The target is an aspartyl/asparaginyl/proline hydroxylase domain-containing protein from Alphaproteobacteria, possibly just one domain of it. Its site is mostly strands and loops, mixing hydrophobic side chains with several arginines.

Target sequence: MLLEAPVRELGPVDYLPLKQAVEAVKAEAWFADQIRQQSFEQHRQTQSLVMLFSTAWPDPVIEKRSGWDYFAEPANTLIDSIIANNYPPGGRIIRAMAARLTAGGRIARHRDVHPSFAAAHRIHVPLVTNPDCDFVIRGLSHNLKEGQAYEVSNLDYHAVTNLGSDRTHFIFDYTLQ

Starting minibinder, 76 residues: MEVTVLAAYYSDESDQWLVLVKIKDDDGNEEEIAVSPEYNDDEDDDVKAEFVGDKLIVTVGGKKYIFDKDEYNQEV

Folding the sequences together gives this model.
Amino acid sequence: MLLEAPVRELGPVDYLPLKQAVEAVKAEAWFADQIRQQSFEQHRQTQSLVMLFSTAWPDPVIEKRSGWDYFAEPANTLIDSIIANNYPPGGRIIRAMAARLTAGGRIARHRDVHPSFAAAHRIHVPLVTNPDCDFVIRGLSHNLKEGQAYEVSNLDYHAVTNLGSDRTHFIFDYTLQ
Amino acid sequence: MEVTVLAAYYSDESDQWLVLVKIKDDDGNEEEIAVSPEYNDDEDDDVKAEFVGDKLIVTVGGKKYIFDKDEYNQEV
Repeated sequence: MLLEAPVRELGPVDYLPLKQAVEAVKAEAWFADQIRQQSFEQHRQTQSLVMLFSTAWPDPVIEKRSGWDYFAEPANTLIDSIIANNYPPGGRIIRAMAARLTAGGRIARHRDVHPSFAAAHRIHVPLVTNPDCDFVIRGLSHNLKEGQAYEVSNLDYHAVTNLGSDRTHFIFDYTLQ
Repeated sequence: MEVTVLAAYYSDESDQWLVLVKIKDDDGNEEEIAVSPEYNDDEDDDVKAEFVGDKLIVTVGGKKYIFDKDEYNQEV
């Protein structure tokens, strides 16, 4: 959703069980569950392991993807902790994934435009990151820290550059609609 | 203004199709930006992009999507 500040800090989280589960996933699995064919260059820069996927709005149908089999238990534990500490209970998780931006990779400036993004909190937890990651949102640079949780204003224009080693975030959307 | 299509792909993170373009202005400055046509399918559709005046026109499978300056030139 659109936030007053570009990024809201939610504090430190117990992320290590999830990090370990995601790091144990074999490299080929990062390409096996693509919704559509992507260009070879885009597959090299951005990779994802989708845990939960939404196919409808405003009545979302939530589907489990390959990420569920790899890391759902530690992911749901982390999600539950973040929600209990920061948000009202009784909502739904409509998206969840591990997202990798490879070394030297970029995510071009864009907005998240699907109507569900206006109704959901988007939370990032960096599992693996480096000091040369630049998350630009509303024209302001941020280096999101490993093992911290952040809500991001993803309805604003945002871009990411990674001039360091591979970066992996856990991302989920929580809606109280 | 010149435009080149670099890629068209579905972003799992953004849950949308993104058309990545390189825009070169009349001073030779280049910027990469993604725009989201409401393209929702399946096909190996040809993706083209051009400027008509200050409007960026993206064509996907014969359907045109029009982006105004505030949609492709956010840092001006």

Every structure here is predicted, and every verdict on binding is computed from those structures rather than measured.

Initially, the binder's stretch from Asp12 to Gln16 makes mostly polar contacts with the site, while its Ala34 pairs backbone to backbone with target Arg109. All edits are to the binder, and each mutant is compared with the parent sequence, meaning the best design so far.

What happens with tyrosine in place of Glu13 and histidine in place of Ser14? Glu13 touches target Ile171 and hydrogen-bonds through its backbone to Arg122; Ser14 hydrogen-bonds to target His110 and Asp112. The modelled interface deteriorates. Both new rings find partners, including target Ile107, but those hydrogen bonds disappear, suggesting that bulk is a poor substitute for polar fit.

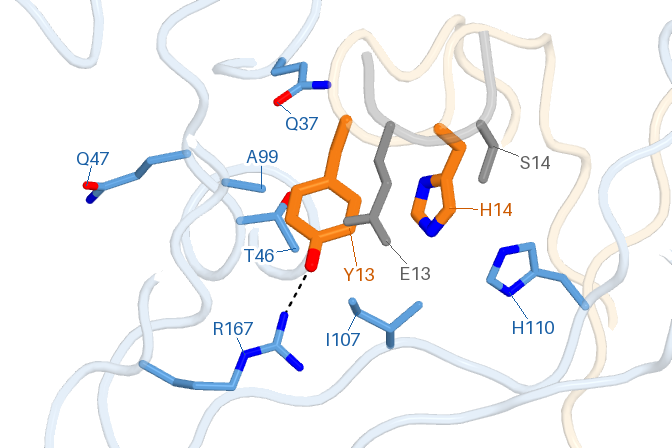
Tyrosine in place of Glu13 and histidine in place of Ser14 (old side chains gray, new orange), with target Thr46, Ile107, His110 and Arg167 in blue. Each close-up shows one of several predicted models, with close polar atoms joined by dashes; the text follows the consensus of the predictions, so the two can differ.

How does a mutant fare with asparagine in place of Ser14 and arginine in place of Gln74, which rests against target Arg109 and Tyr157? The pair is predicted to diminish binding sharply, and no reliable placement emerges. Asparagine may upset serine's hydrogen bonds, or the new arginine may repel Arg109.

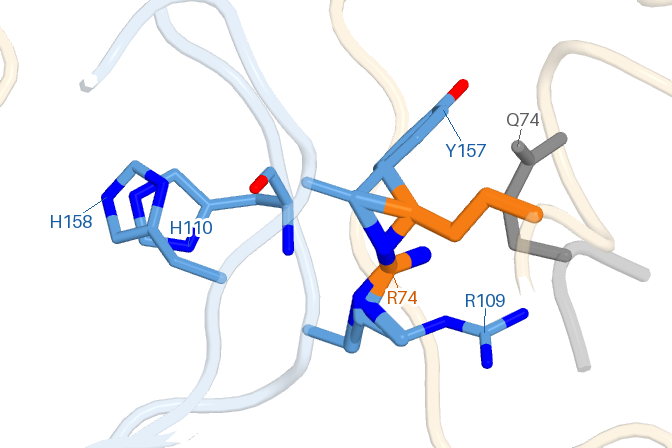
Arginine in place of Gln74, with target Arg109 and Tyr157.

What about phenylalanine in place of Asp12, valine in place of Ile33 and isoleucine in place of Asn73? Asp12 hydrogen-bonds to target Ser48 and touches Val50, while the other two graze target Arg109. The modelled interface improves, and this becomes the parent sequence. Phe12 lies against target Ser48, Val50 and Phe53, Val33 meets target Arg109, and Ile73 has no lasting partner. The binder also shifts, bringing its Tyr39 onto target Val113 and His114 and its Asp42 into a salt bridge with target Arg111. A ring plausibly suits the hydrophobic patch better than a carboxylate, though the three edits cannot be separated.

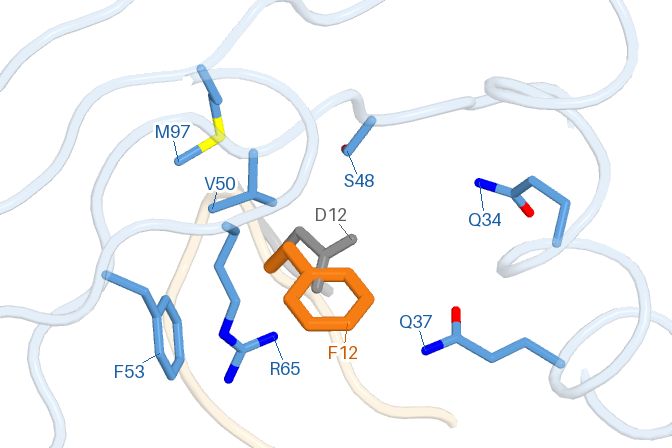
Phenylalanine in place of Asp12, with target Ser48, Val50 and Phe53.

What follows from phenylalanine in place of Tyr10, methionine in place of Trp17 and threonine in place of Val60? Tyr10 now only brushes target Gln37 and Phe53, and the others make no consistent contact. The modelled interface deteriorates badly, leaving the binder's position uncertain. Such sparse contacts do not explain it.

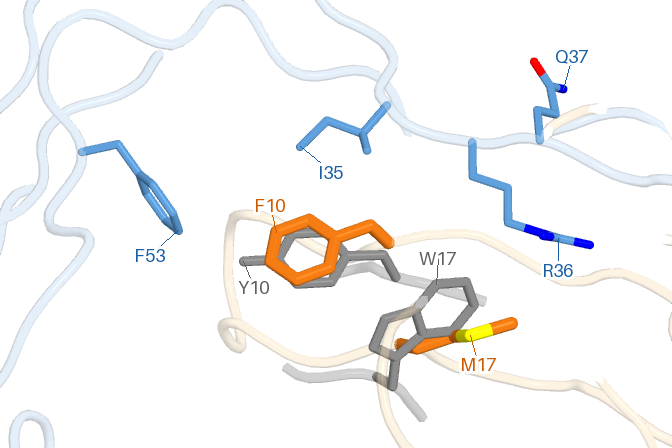
Phenylalanine in place of Tyr10 and methionine in place of Trp17, with target Ile35, Gln37 and Phe53.

And if phenylalanine in place of Tyr10 and threonine in place of Val60 come with valine in place of Ile66, another residue without a target partner? Predicted binding again falls steeply, with no trustworthy complex. Suspicion turns to the two shared edits.

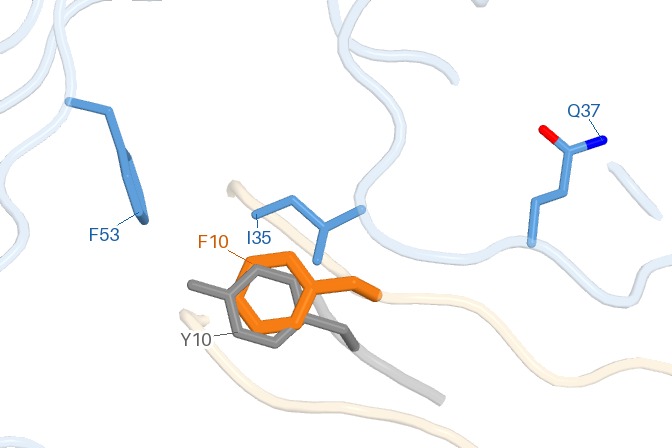
Phenylalanine in place of Tyr10, with target Ile35, Gln37 and Phe53.

What is the effect of tyrosine in place of Phe12, methionine in place of Ser14 and tyrosine in place of Glu32? Phe12 covers the hydrophobic patch, Ser14 bonds to target His110 and Asp112, and Glu32 forms a salt bridge with target Arg106. Together they are predicted to diminish binding greatly. The binder cannot be placed with confidence, perhaps because two polar anchors go at once.

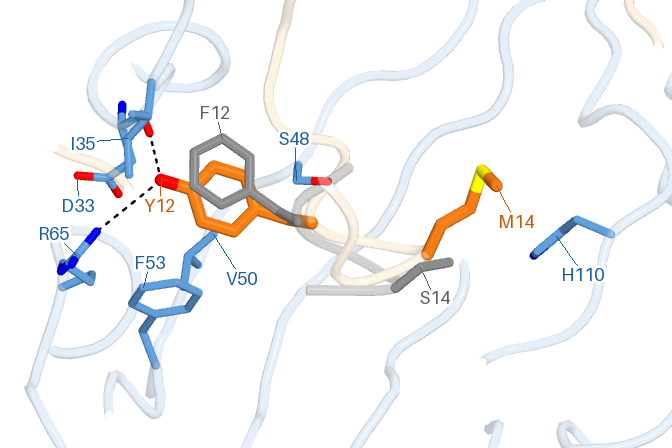
Tyrosine in place of Phe12 and methionine in place of Ser14, with target Val50, Phe53 and His110.

What does phenylalanine in place of Tyr10, that light contact with target Gln37 and Phe53, do alone? The modelled interface deteriorates severely, and no dependable arrangement remains. Losing one hydroxyl is thus enough, and could account for both earlier mutants carrying this edit. It may support the binder's own structure, but the contacts give no clear reason.

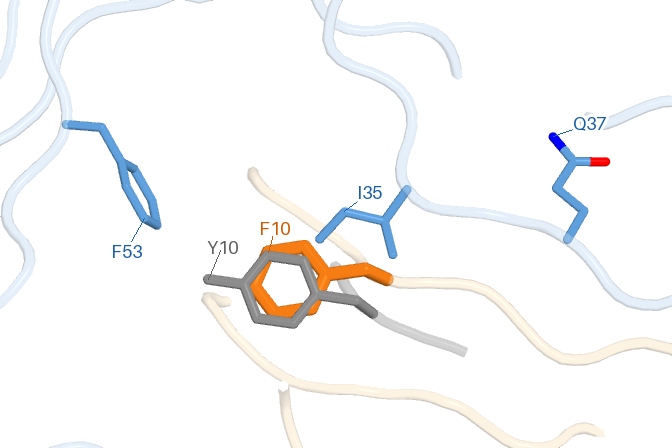
Phenylalanine in place of Tyr10 alone, beside target Ile35, Gln37 and Phe53.

How about methionine in place of Trp17 with asparagine in place of Gly61, where neither original residue steadily touches the target? A large drop in predicted binding follows, with no convincing docked position. The cause may lie within the binder's fold.

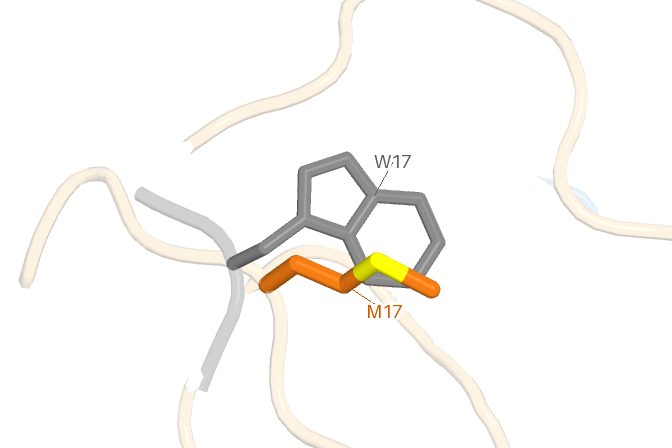
Methionine in place of Trp17, with no target residue near enough to draw.

What if asparagine in place of Gly61 is paired with lysine in place of Glu50, which also lacks a target partner? The modelled interface improves, and both edits join the parent sequence. Neither new residue engages the target, so the benefit is presumably indirect.

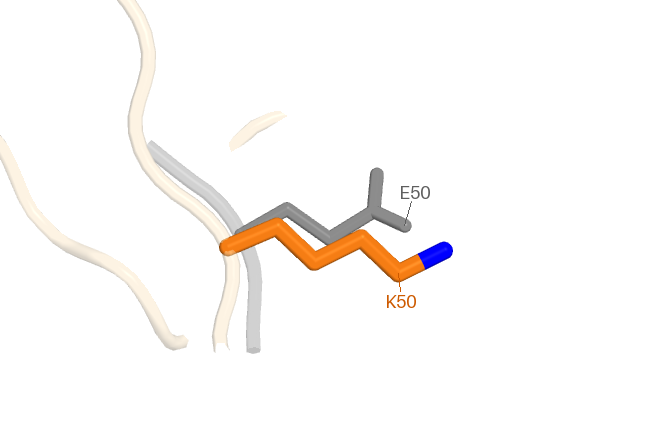
Lysine in place of Glu50, with no target residue near enough to draw.

What comes of arginine in place of Ala7, histidine in place of Phe12 and serine in place of Asp45? Ala7 touches target Phe40; Phe12 meets target Asp33, Val50 and Phe53; Asp45 forms a salt bridge with target Arg111 and a hydrogen bond with Tyr157. The modelled interface deteriorates markedly. Arg7 turns to target Glu41 and Gln42, His12 touches only target Ser48, and Ser45 hydrogen-bonds to target Arg111. Lost hydrophobic packing and the lost charge pair may both contribute.

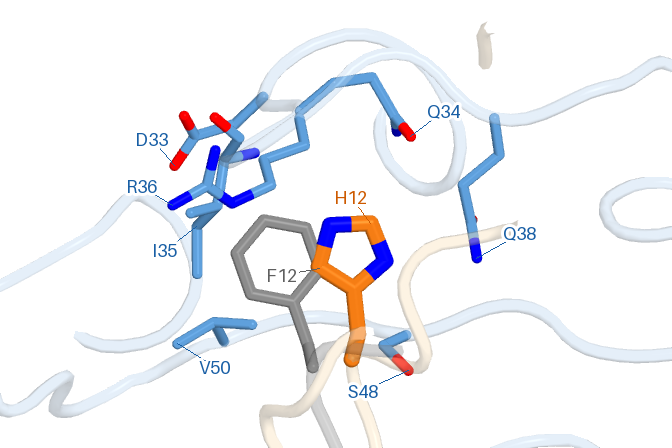
Histidine in place of Phe12, with target Asp33, Ser48 and Val50.

How does the current parent sequence respond to just methionine in place of Trp17, still without a steady target contact? The edit is predicted to boost binding and is kept. Met17 has no partner either, though binder Glu31 now nestles against target Arg109. This mutant differs from the earlier methionine and asparagine pairing only by Lys50, so background matters, even where contacts cannot say why.

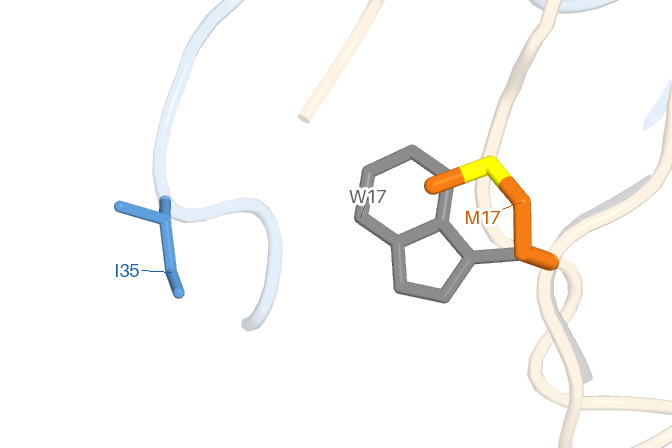
Methionine in place of Trp17, with target Ile35.

What of lysine in place of Ser14, the partner of target His110 and Asp112, and tryptophan in place of Glu32, the partner of target Arg106? Predicted binding is much diminished. Lys14 forms a salt bridge with target Asp112 but sits near the like charge of Arg122. Trp32 keeps the backbone bond to target Arg109 while trading its salt bridge for packing. Binder Phe12 and Asp15 lose contacts too, suggesting that the longer lysine disturbs its neighbours.

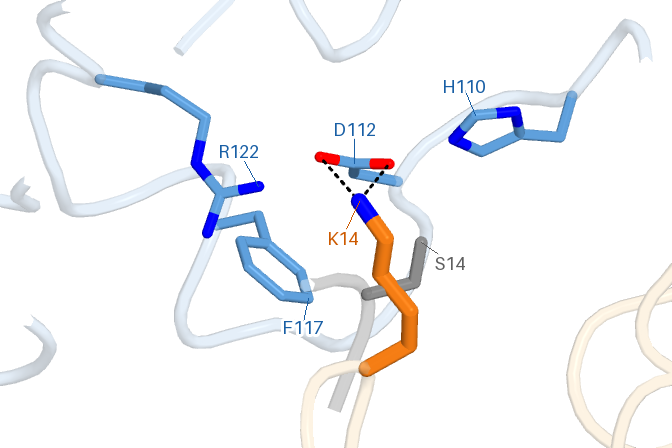
Lysine in place of Ser14, with target His110, Asp112, Phe117 and Arg122.

Where do tryptophan in place of Ala7, asparagine in place of Asp15 and methionine in place of Ile73 lead? Ala7 and Ile73 both now touch target Phe40, while Asp15 lies against target Phe53 and Phe117 and forms a salt bridge with Arg95. The modelled interface deteriorates heavily. Asn15 hydrogen-bonds to target His114 instead, the binder shifts, and its positions 7, 9, 20 and 73 all leave target Phe40. Tryptophan may be too large for that cluster.

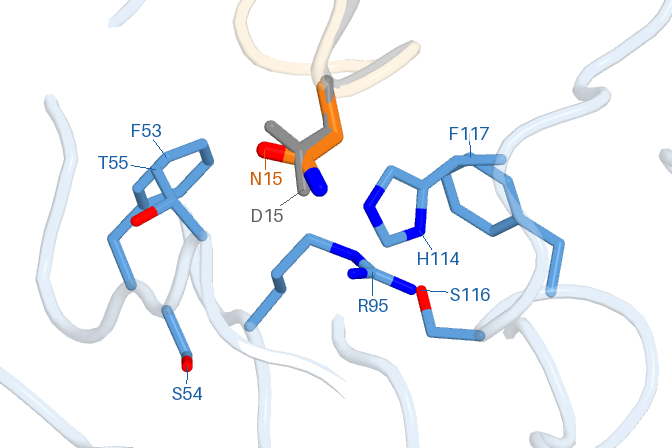
Asparagine in place of Asp15, with target Phe53, Arg95, His114 and Phe117.

What happens when the only edit is glutamine in place of Asp15, the charge partner of target Arg95? It is predicted to diminish binding. Gln15 still touches target Phe53 and Phe117, and hydrogen-bonds to Arg95 and the backbone of Ser54. Neutral bonds apparently do not repay the salt bridge, even with contacts gained elsewhere.

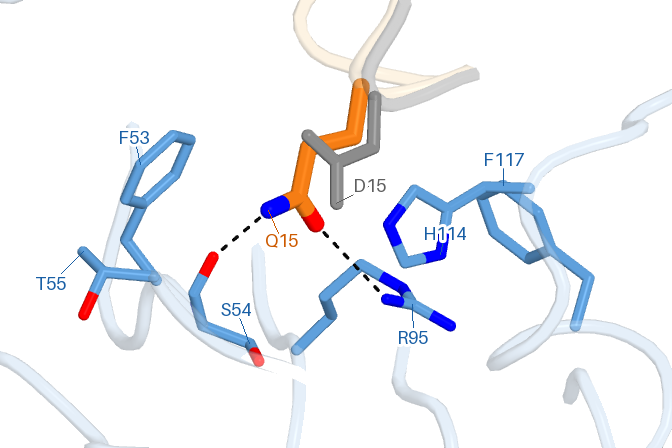
Glutamine in place of Asp15, with target Phe53, Ser54, Arg95 and Phe117.

How do tyrosine in place of Leu20 and alanine in place of Glu75 fare? Both originals touch target Phe40, and Glu75 also hydrogen-bonds to its backbone. The modelled interface deteriorates. Tyr20 meets target His43 and Ala108, and Ala75 meets target Arg36, so leaving Phe40 is the likely cost.

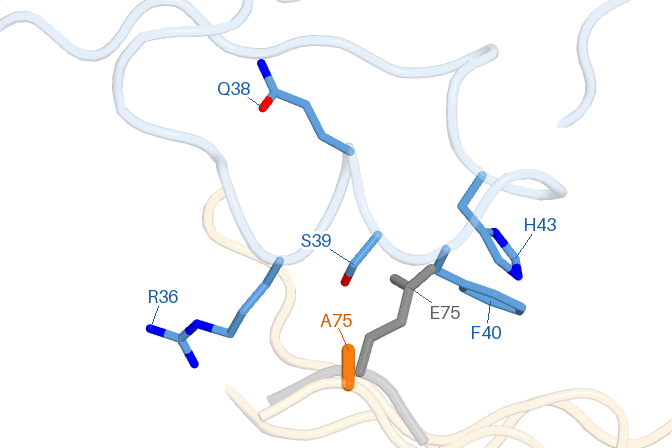
Alanine in place of Glu75, with target Arg36 and Phe40.

The best design overall therefore carries Phe12, Met17, Val33, Lys50, Asn61 and Ile73. Its interface is confidently predicted and greatly improves on the starting model.

Final sequence: MEVTVLAAYYSFESDQMLVLVKIKDDDGNEEEVAVSPEYNDDEDDDVKAKFVGDKLIVTVNGKKYIFDKDEYIQEV

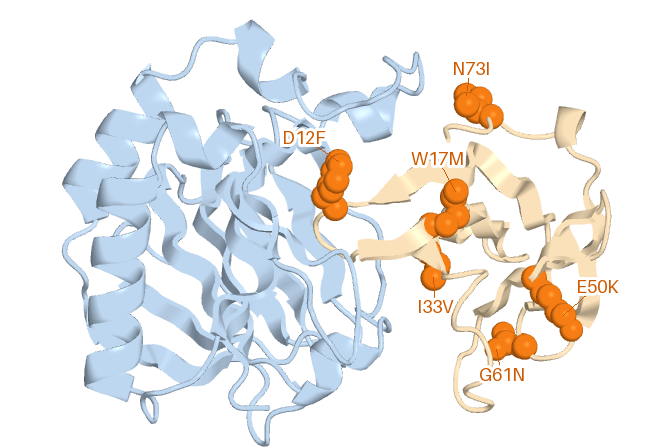
The final complex, with the target pale blue, the binder pale orange and side chains that differ from the start as orange spheres.

What, then, does this target want? The predictions favor phenylalanine at binder position 12 against target Val50 and Phe53, a small hydrogen-bonding serine at 14 for target His110 and Asp112, and aspartate at 15 for target Arg95. Of these, only position 15 is tested alone. They also favor binder Ala7, Tyr9, Leu20, Ile73 and Glu75 gathered around target Phe40. Acidic side chains answer other arginines: Glu32 for target Arg106, Glu31 and Asp46 for target Arg109, and Asp42 and Asp45 for target Arg111. Backbone pairing with Arg109 and packing by binder Tyr39 complete the hold on that loop.

The predictions argue against bulk at binder positions 7 and 14, neutralizing the acids that face arginines, and removing the hydroxyl of Tyr10. They favor keeping binder Met17, Lys50 and Asn61 together, although none steadily touches the target.